A tryptophan on a helix is the most distinctive residue of this site on a bacterial DUF7587 domain-containing protein, our target. The binder is a nanobody, with loops CDR1, CDR2 and CDR3. All structures and binding effects here, however believable, are computed rather than measured.

Target: MIALEGGNPTIYGYVFNSNIELDILGLIIVYRSLNGKQEEQALNNTSIQPKNSSANYSIQEHIDNGNLETQYISTTKRQEIAERYASPNPKRGKTESSTIIEIDTDKLNPKKVCDVSNGINPETGVPLNNPARKWARKDSEVLIHGDIPNDAYKIHKKGGNH

Starting nanobody: QVQLVESGGGVVQPGRSLRLSCAASGFEVRTVITGWYRQAPGKQRELVARIEAGSDTTNYADSVKGRFTISRDNSKNTMYLQMNSLKPEDTAVYYCAAIFDRFDEDEFKYWGQGTQVTVSS

Predicted starting complex, target first:
Amino acid sequence: MIALEGGNPTIYGYVFNSNIELDILGLIIVYRSLNGKQEEQALNNTSIQPKNSSANYSIQEHIDNGNLETQYISTTKRQEIAERYASPNPKRGKTESSTIIEIDTDKLNPKKVCDVSNGINPETGVPLNNPARKWARKDSEVLIHGDIPNDAYKIHKKGGNH
Amino acid sequence: QVQLVESGGGVVQPGRSLRLSCAASGFEVRTVITGWYRQAPGKQRELVARIEAGSDTTNYADSVKGRFTISRDNSKNTMYLQMNSLKPEDTAVYYCAAIFDRFDEDEFKYWGQGTQVTVSS
């Protein structure tokens, strides 16, 4: 059975057929709880944009502060984590659930997919500094650099008061 | 590893000024919430001033508005608190803080060791 720590075996990456090389490279389905602007983009069937497409922050900086407006879009490999982020949270003033999309990373430029779920910066091979390392591992985090085109995502669970 | 080192405290007369410094390492001061807190004897630690990550937005305790100014110098990775028109009630140990904030969970705060400010006539 599959090991679920950040160093997951590559078992779900194995597909034995003519699609295997593409599936191996981008097999990961990831999930994101959308902010309000991104929900409008999803409902209009347009690209999902990061908060600031022209920013030049590092991966470490993006993870260190959730309010920072960066060129990255945080996602998770685990649906239940996206559901936690999507849920109402009175401490943060969130009264309604958010829409969750699922994203097929096979349809993204692989250079734009930054898997930090093991707590290591994939661009440098160096572990992230805490607390970001702990958070990235806990959330099975994958960052997408730039836009997510509309053919790469679909609405997984629509938000609202249900 | 995150480290914060305060300096610039001392004993001053009312109405005078002090400038506190906080040298940071292990993170970039521009990308996290930073702030100054103080703790007088027998009291809880209280916020004095904070500056948001990635912006110029600041917030001050009512008791220091117009007298204290928080700032940062990104090239030196250092935060400052300029304290003007000091009063005896400003006497406290002053701590700088770095606050890492993730939407889904509690804030994660790092503290310096503190620097004493004493305002006495």

Numbering runs sequentially along each chain, not by an antibody scheme. The tryptophan is target Trp135, and CDR3 lies against it. Each variant mutates the best design so far and is compared with it.

## Variant 1

Q: What do Asp104→Met and Phe108→Leu do in CDR3?

A: The modelled interaction gets weaker. Asp104 forms a salt bridge with target Arg84 and a hydrogen bond with Tyr85, while Phe108 rests on target Pro131. The variant cannot be placed reliably, and either mutation could be responsible.

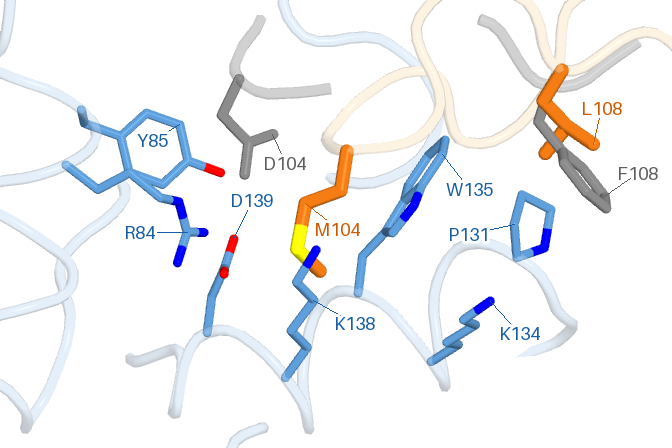
Asp104→Met and Phe108→Leu overlaid on the earlier pose, with old side chains gray, new ones orange, and target residues, including Arg84, Tyr85 and Pro131, blue. Each close-up shows one of several predicted models, with close polar atoms joined by dashes; only those that persist from model to model count as bonds in the text.

## Variant 2

Q: How about Ala53→Thr in CDR2 with Glu105→Thr in CDR3?

A: The calculation disfavors the pair. Ala53 touches target Asn65, and Glu105 pairs with target Lys138. Crowding or lost charge might matter, but no dependable pose settles it.

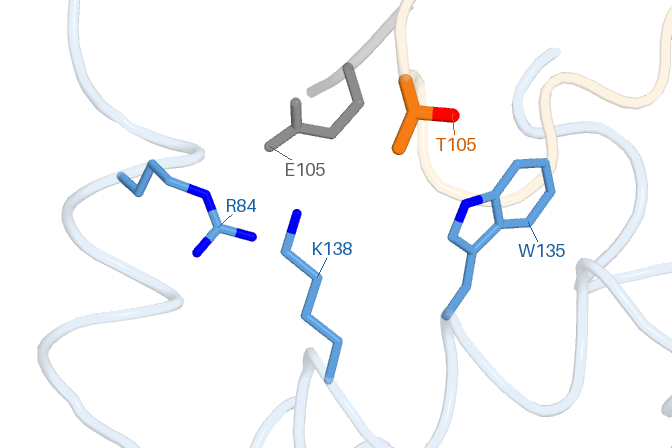
Glu105→Thr on the earlier pose, with target Arg84, Trp135 and Lys138.

## Variant 3

Q: What follows from Phe100→Ile in CDR3?

A: It is predicted to destabilize the complex greatly. Phe100 nestles against target Asp64, Pro131 and Trp135. Isoleucine gives no trustworthy pose, suggesting that a branched hydrophobic chain cannot replace the broad, flat ring.

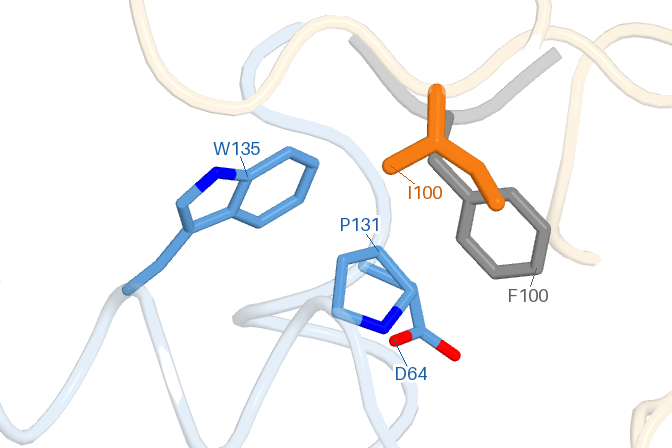
Phe100→Ile on the earlier pose, with target Asp64, Pro131 and Trp135.

## Variant 4

Q: And Ile33→Val in CDR1 with Arg102→Leu in CDR3?

A: By the model, this variant is far less likely to bind, and its placement is uncertain. Ile33 only grazes target Asn65, whereas Arg102 forms salt bridges with target Asp139 and Glu141, which leucine cannot make. The pair alone cannot assign the blame.

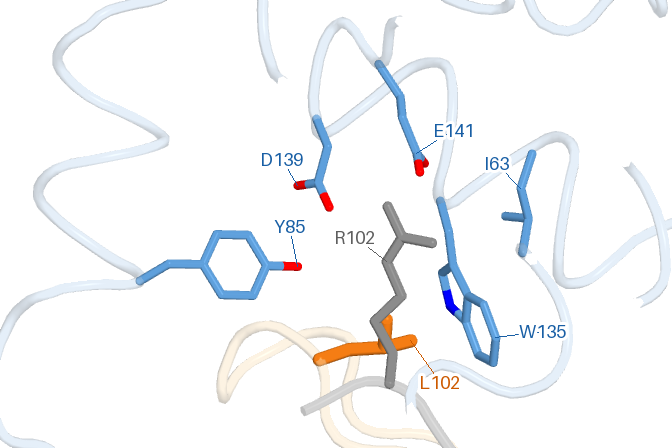
Arg102→Leu with target Tyr85, Trp135, Asp139 and Glu141.

## Variant 5

Q: How does Phe100→Lys fare?

A: The modelled interaction gets much weaker, with no reliable pose. A flexible, charged chain probably cannot reproduce the ring's packing on target Pro131 and Trp135, even with acidic Asp64 nearby.

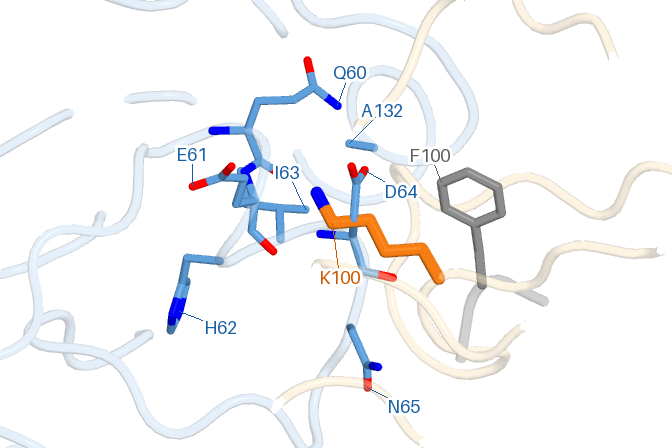
Phe100→Lys on the earlier pose, with target Glu61, Asp64 and Asn65.

## Variant 6

Q: What does shortening a side chain with Glu105→Asp do?

A: Predicted binding is about the same. Glutamate's salt bridge to target Lys138 and backbone hydrogen bond with Arg92 give way to a faint touch on Arg92, so those bonds seem dispensable. Glu105 stays.

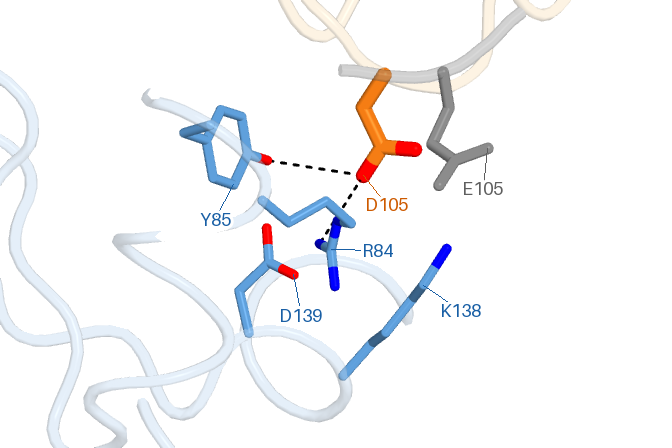
Glu105→Asp with target Arg84, Lys138 and Asp139.

## Variant 7

Q: What happens with Arg102→Leu alone?

A: It is strongly disfavored by the calculation, so variant 4's loss does not require Ile33→Val. Besides its salt bridges, arginine lies on target Trp135 and hydrogen-bonds to Tyr85. Leucine yields no credible pose, plausibly because it leaves the target's acids without a partner.

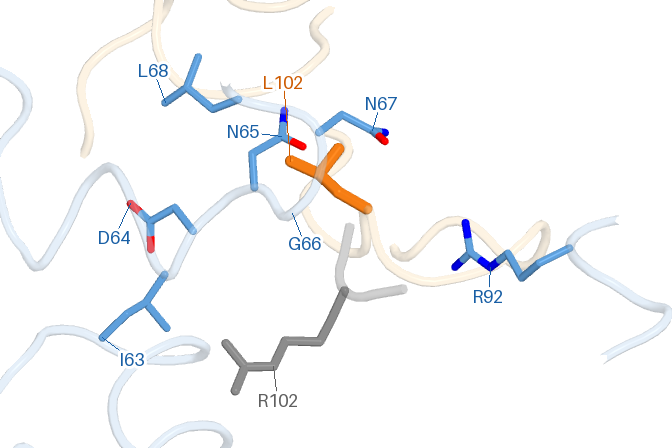
Arg102→Leu on the earlier pose, with target Asp64, Asn67 and Arg92.

## Variant 8

Q: What about Gly54→Val in CDR2 with Phe100→Asn?

A: Binding becomes far less likely, by the model, and the pose is unresolved. Gly54 only brushes target Leu68. Losing the ring against target Trp135 would fit variants 3 and 5, though valine may contribute.

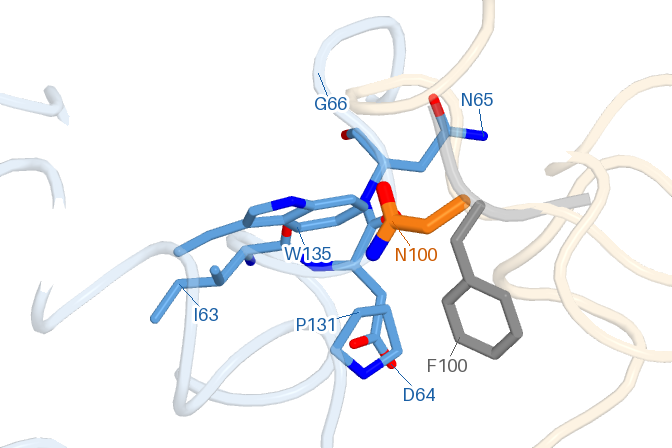
Phe100→Asn on the earlier pose, with target Asp64, Pro131 and Trp135.

## Variant 9

Q: How do Glu28→Thr in CDR1 and Phe103→Leu in CDR3 fare?

A: They are predicted to stabilize the complex greatly, and both carry forward. Glu28 hardly reaches target Glu61, a like charge, whereas neutral Thr28 packs against it and hydrogen-bonds to it. Leu103 keeps the contacts with target Gly66 and Arg92 but leaves Asn67. Elsewhere, binder Gly26 and Asp101 gain hydrogen bonds to target Asn129 and Asn67, respectively. Relief of charge repulsion is plausible, but this variant isolates neither mutation.

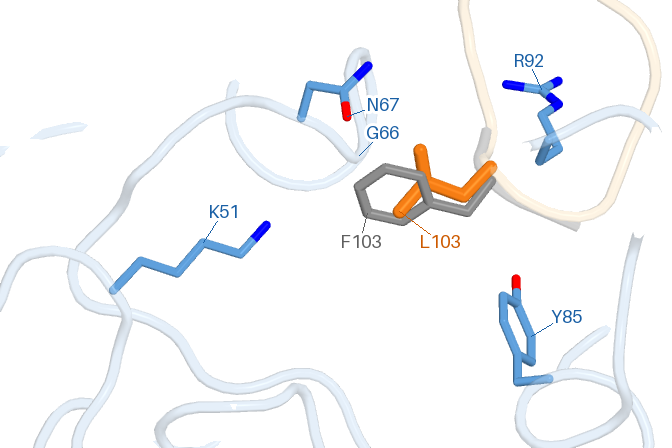
Phe103→Leu with target Gly66, Asn67 and Arg92.

## Variant 10

Q: What does Asp101→Thr do in CDR3?

A: The modelled interaction gets stronger, and Thr101 is kept. Aspartate's salt bridge to target Arg92 and hydrogen bond to Asn67 disappear, but backbone pairing with target Gly66 now extends to Asp64. Binder Arg102 and Asp106 gain contacts with target Trp135, while binder Glu105 loses its salt bridge. A better-seated loop may outweigh the lost charge pairs.

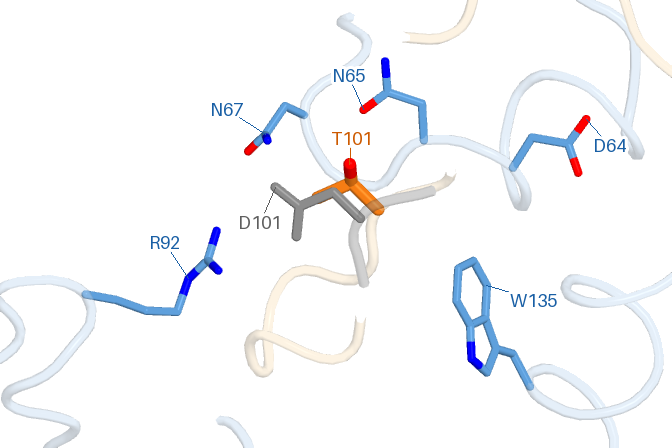
Asp101→Thr with target Asp64, Asn67 and Arg92.

## Variant 11

Q: And the same exchange further along, Asp104→Thr?

A: The calculation shows no real preference, so Asp104 stays. Threonine gives up the salt bridge with target Arg84 and packing on Tyr85, and merely skims Arg92. Removing a negative charge near target Asp139 may compensate.

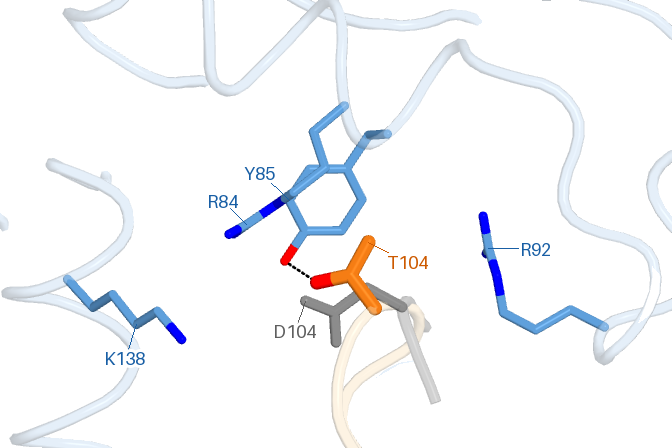
Asp104→Thr with target Arg84, Tyr85 and Arg92.

## Variant 12

Q: What comes of Phe108→Glu?

A: This variant is more likely to bind, by the model, and becomes the best design so far. Glutamate preserves the packing on target Pro131 and adds a salt bridge to Lys134. Its carbon stem apparently suffices for the proline while its tip complements the lysine.

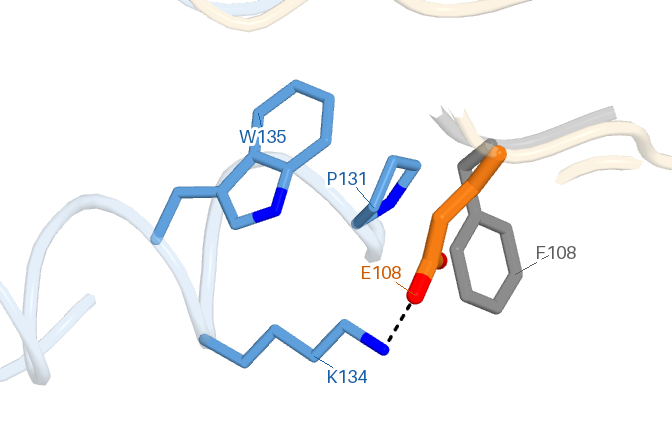
Phe108→Glu with target Pro131, Lys134 and Trp135.

## Variant 13

Q: How do Leu103→Phe and Glu108→Tyr do together?

A: They are predicted to destabilize the complex. Phe103 keeps the contact leucine now has with target Tyr85 but loses Gly66. Tyr108 still meets target Pro131 but cannot form the Lys134 salt bridge, a possible cause.

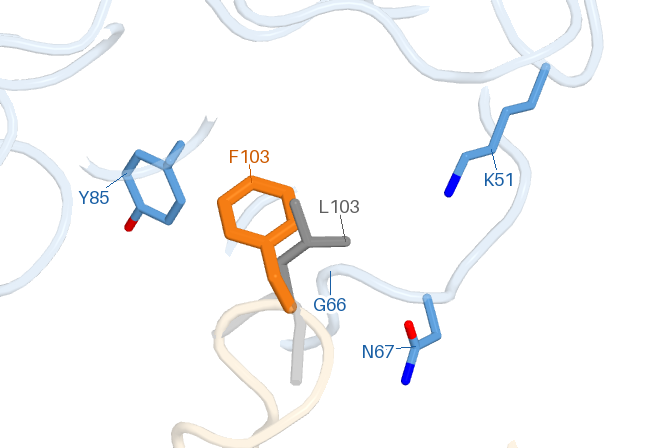
Leu103→Phe with target Gly66, Asn67 and Tyr85.

## Variant 14

Q: What does Leu103→Phe do by itself?

A: The modelled interaction is essentially unchanged, and Leu103 stays. Either side chain lies against target Gly66 and Tyr85, and Phe103 adds a backbone hydrogen bond with Arg92. This points to Glu108→Tyr as the liability in variant 13.

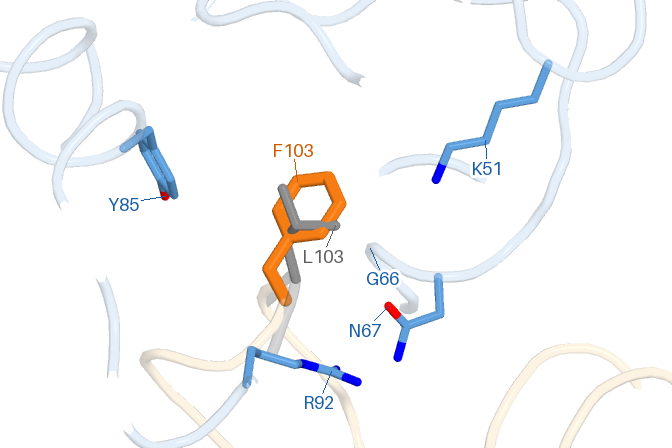
Leu103→Phe with target Gly66, Tyr85 and Arg92.

## Variant 15

Q: What about Arg30→Lys in CDR1?

A: Binding is about equally likely, by the model, and Arg30 is retained. Arginine by now only grazes target Tyr57, and lysine makes no lasting contact, so little seems at stake.

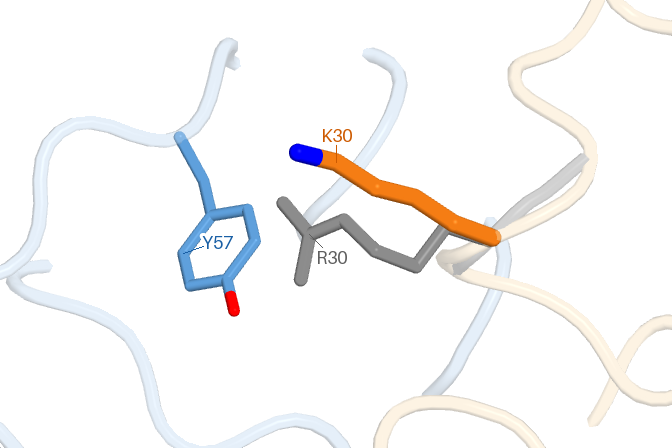
Arg30→Lys with target Tyr57.

## Variant 16

Q: What follows from Thr28→Tyr with Phe100→Ser?

A: The calculation heavily disfavors them and finds no convincing pose. Both the threonine bonded to target Glu61 and the ring against Trp135 are gone. The result matches the other Phe100 replacements, although bulky tyrosine could also interfere.

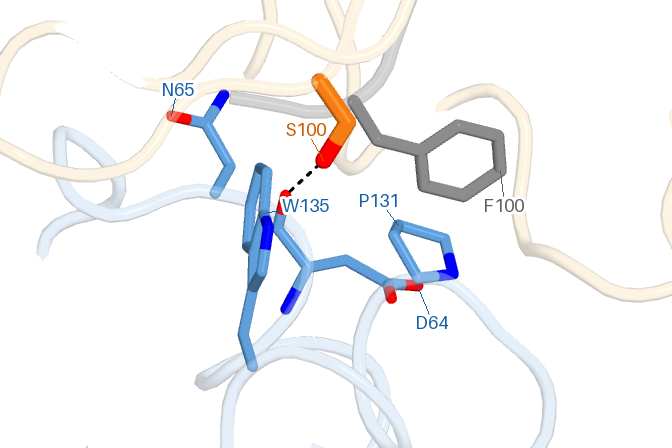
Phe100→Ser with target Asp64, Pro131 and Trp135.

## Variant 17

Q: How does Leu103→Phe fare alongside Glu105→Gly?

A: The pair is favored by the calculation, and both are kept. Phe103 reaches target Ser74 as well as Gly66 and Tyr85. Gly105 gives up glutamate's hydrogen bond to target Asn89 and just brushes Arg92, while binder Glu108 gains packing on target Trp135. Since Phe103 alone is neutral, glycine's flexibility may let the loop settle.

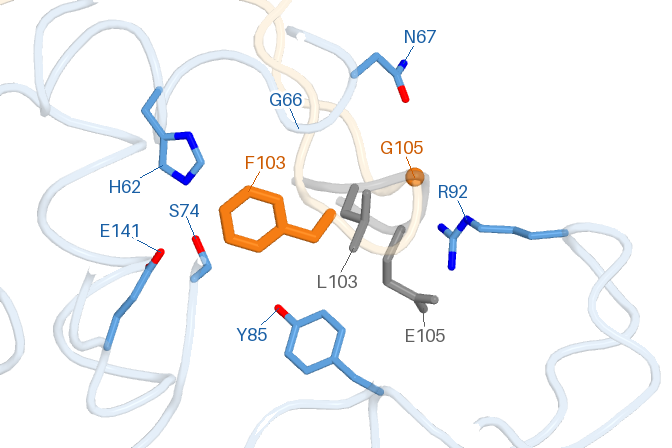
Leu103→Phe and Glu105→Gly with target Gly66, Ser74, Tyr85 and Arg92.

## Variant 18

Q: What do Gly105→Leu and Tyr110→Arg do in CDR3?

A: The modelled interaction weakens, and neither is kept. Leu105 meets target Tyr85 as binder Asp104 loses it, and binder Glu108 leaves target Trp135 as binder Asp106 gains it. Tyr110 rests on target Pro131, which arginine scarcely reaches. A rearranged loop or the lost ring could be responsible.

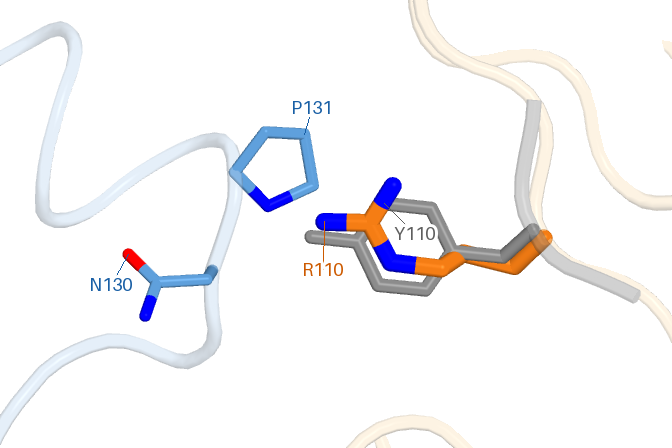
Tyr110→Arg with target Asn130 and Pro131.

## What the target wants

Variant 17 is the best overall, predicted to bind far better than the start. It carries Glu28→Thr, Asp101→Thr, Glu105→Gly and Phe108→Glu, with position 103 back at phenylalanine.

Final nanobody: QVQLVESGGGVVQPGRSLRLSCAASGFTVRTVITGWYRQAPGKQRELVARIEAGSDTTNYADSVKGRFTISRDNSKNTMYLQMNSLKPEDTAVYYCAAIFTRFDGDEEKYWGQGTQVTVSS

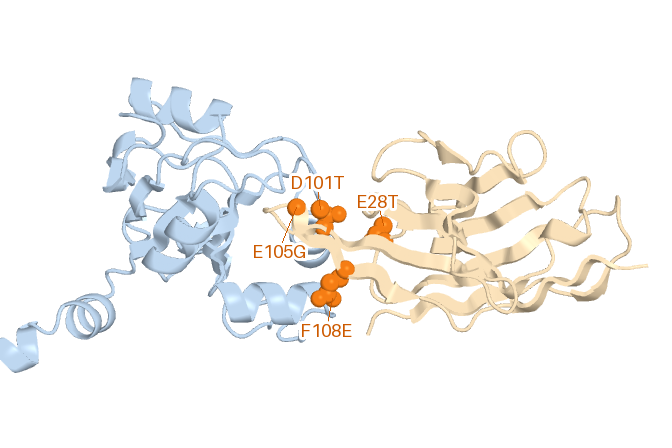
The whole final complex, with the target pale blue, the binder pale orange, and side chains differing from the start as orange spheres.

The predictions favor a binder anchored around target Trp135 by an aromatic ring at 100 and an arginine at 102 that reaches target Asp139 and Glu141. Around these, they favor a small, neutral hydrogen-bonding residue at 28 facing target Glu61, threonine at 101 with its backbone paired to target Asp64 and Gly66, and an acid at 108 beside target Lys134. Position 103 accepts leucine or phenylalanine, doing best as phenylalanine with glycine at 105, while 30 and 104 tolerate the single mutations tried.

Above all, the predictions argue against replacing Phe100 or Arg102. On evidence from paired mutations, they also caution against removing the charge at 108, or adding bulk at 105 while giving up the ring at 110.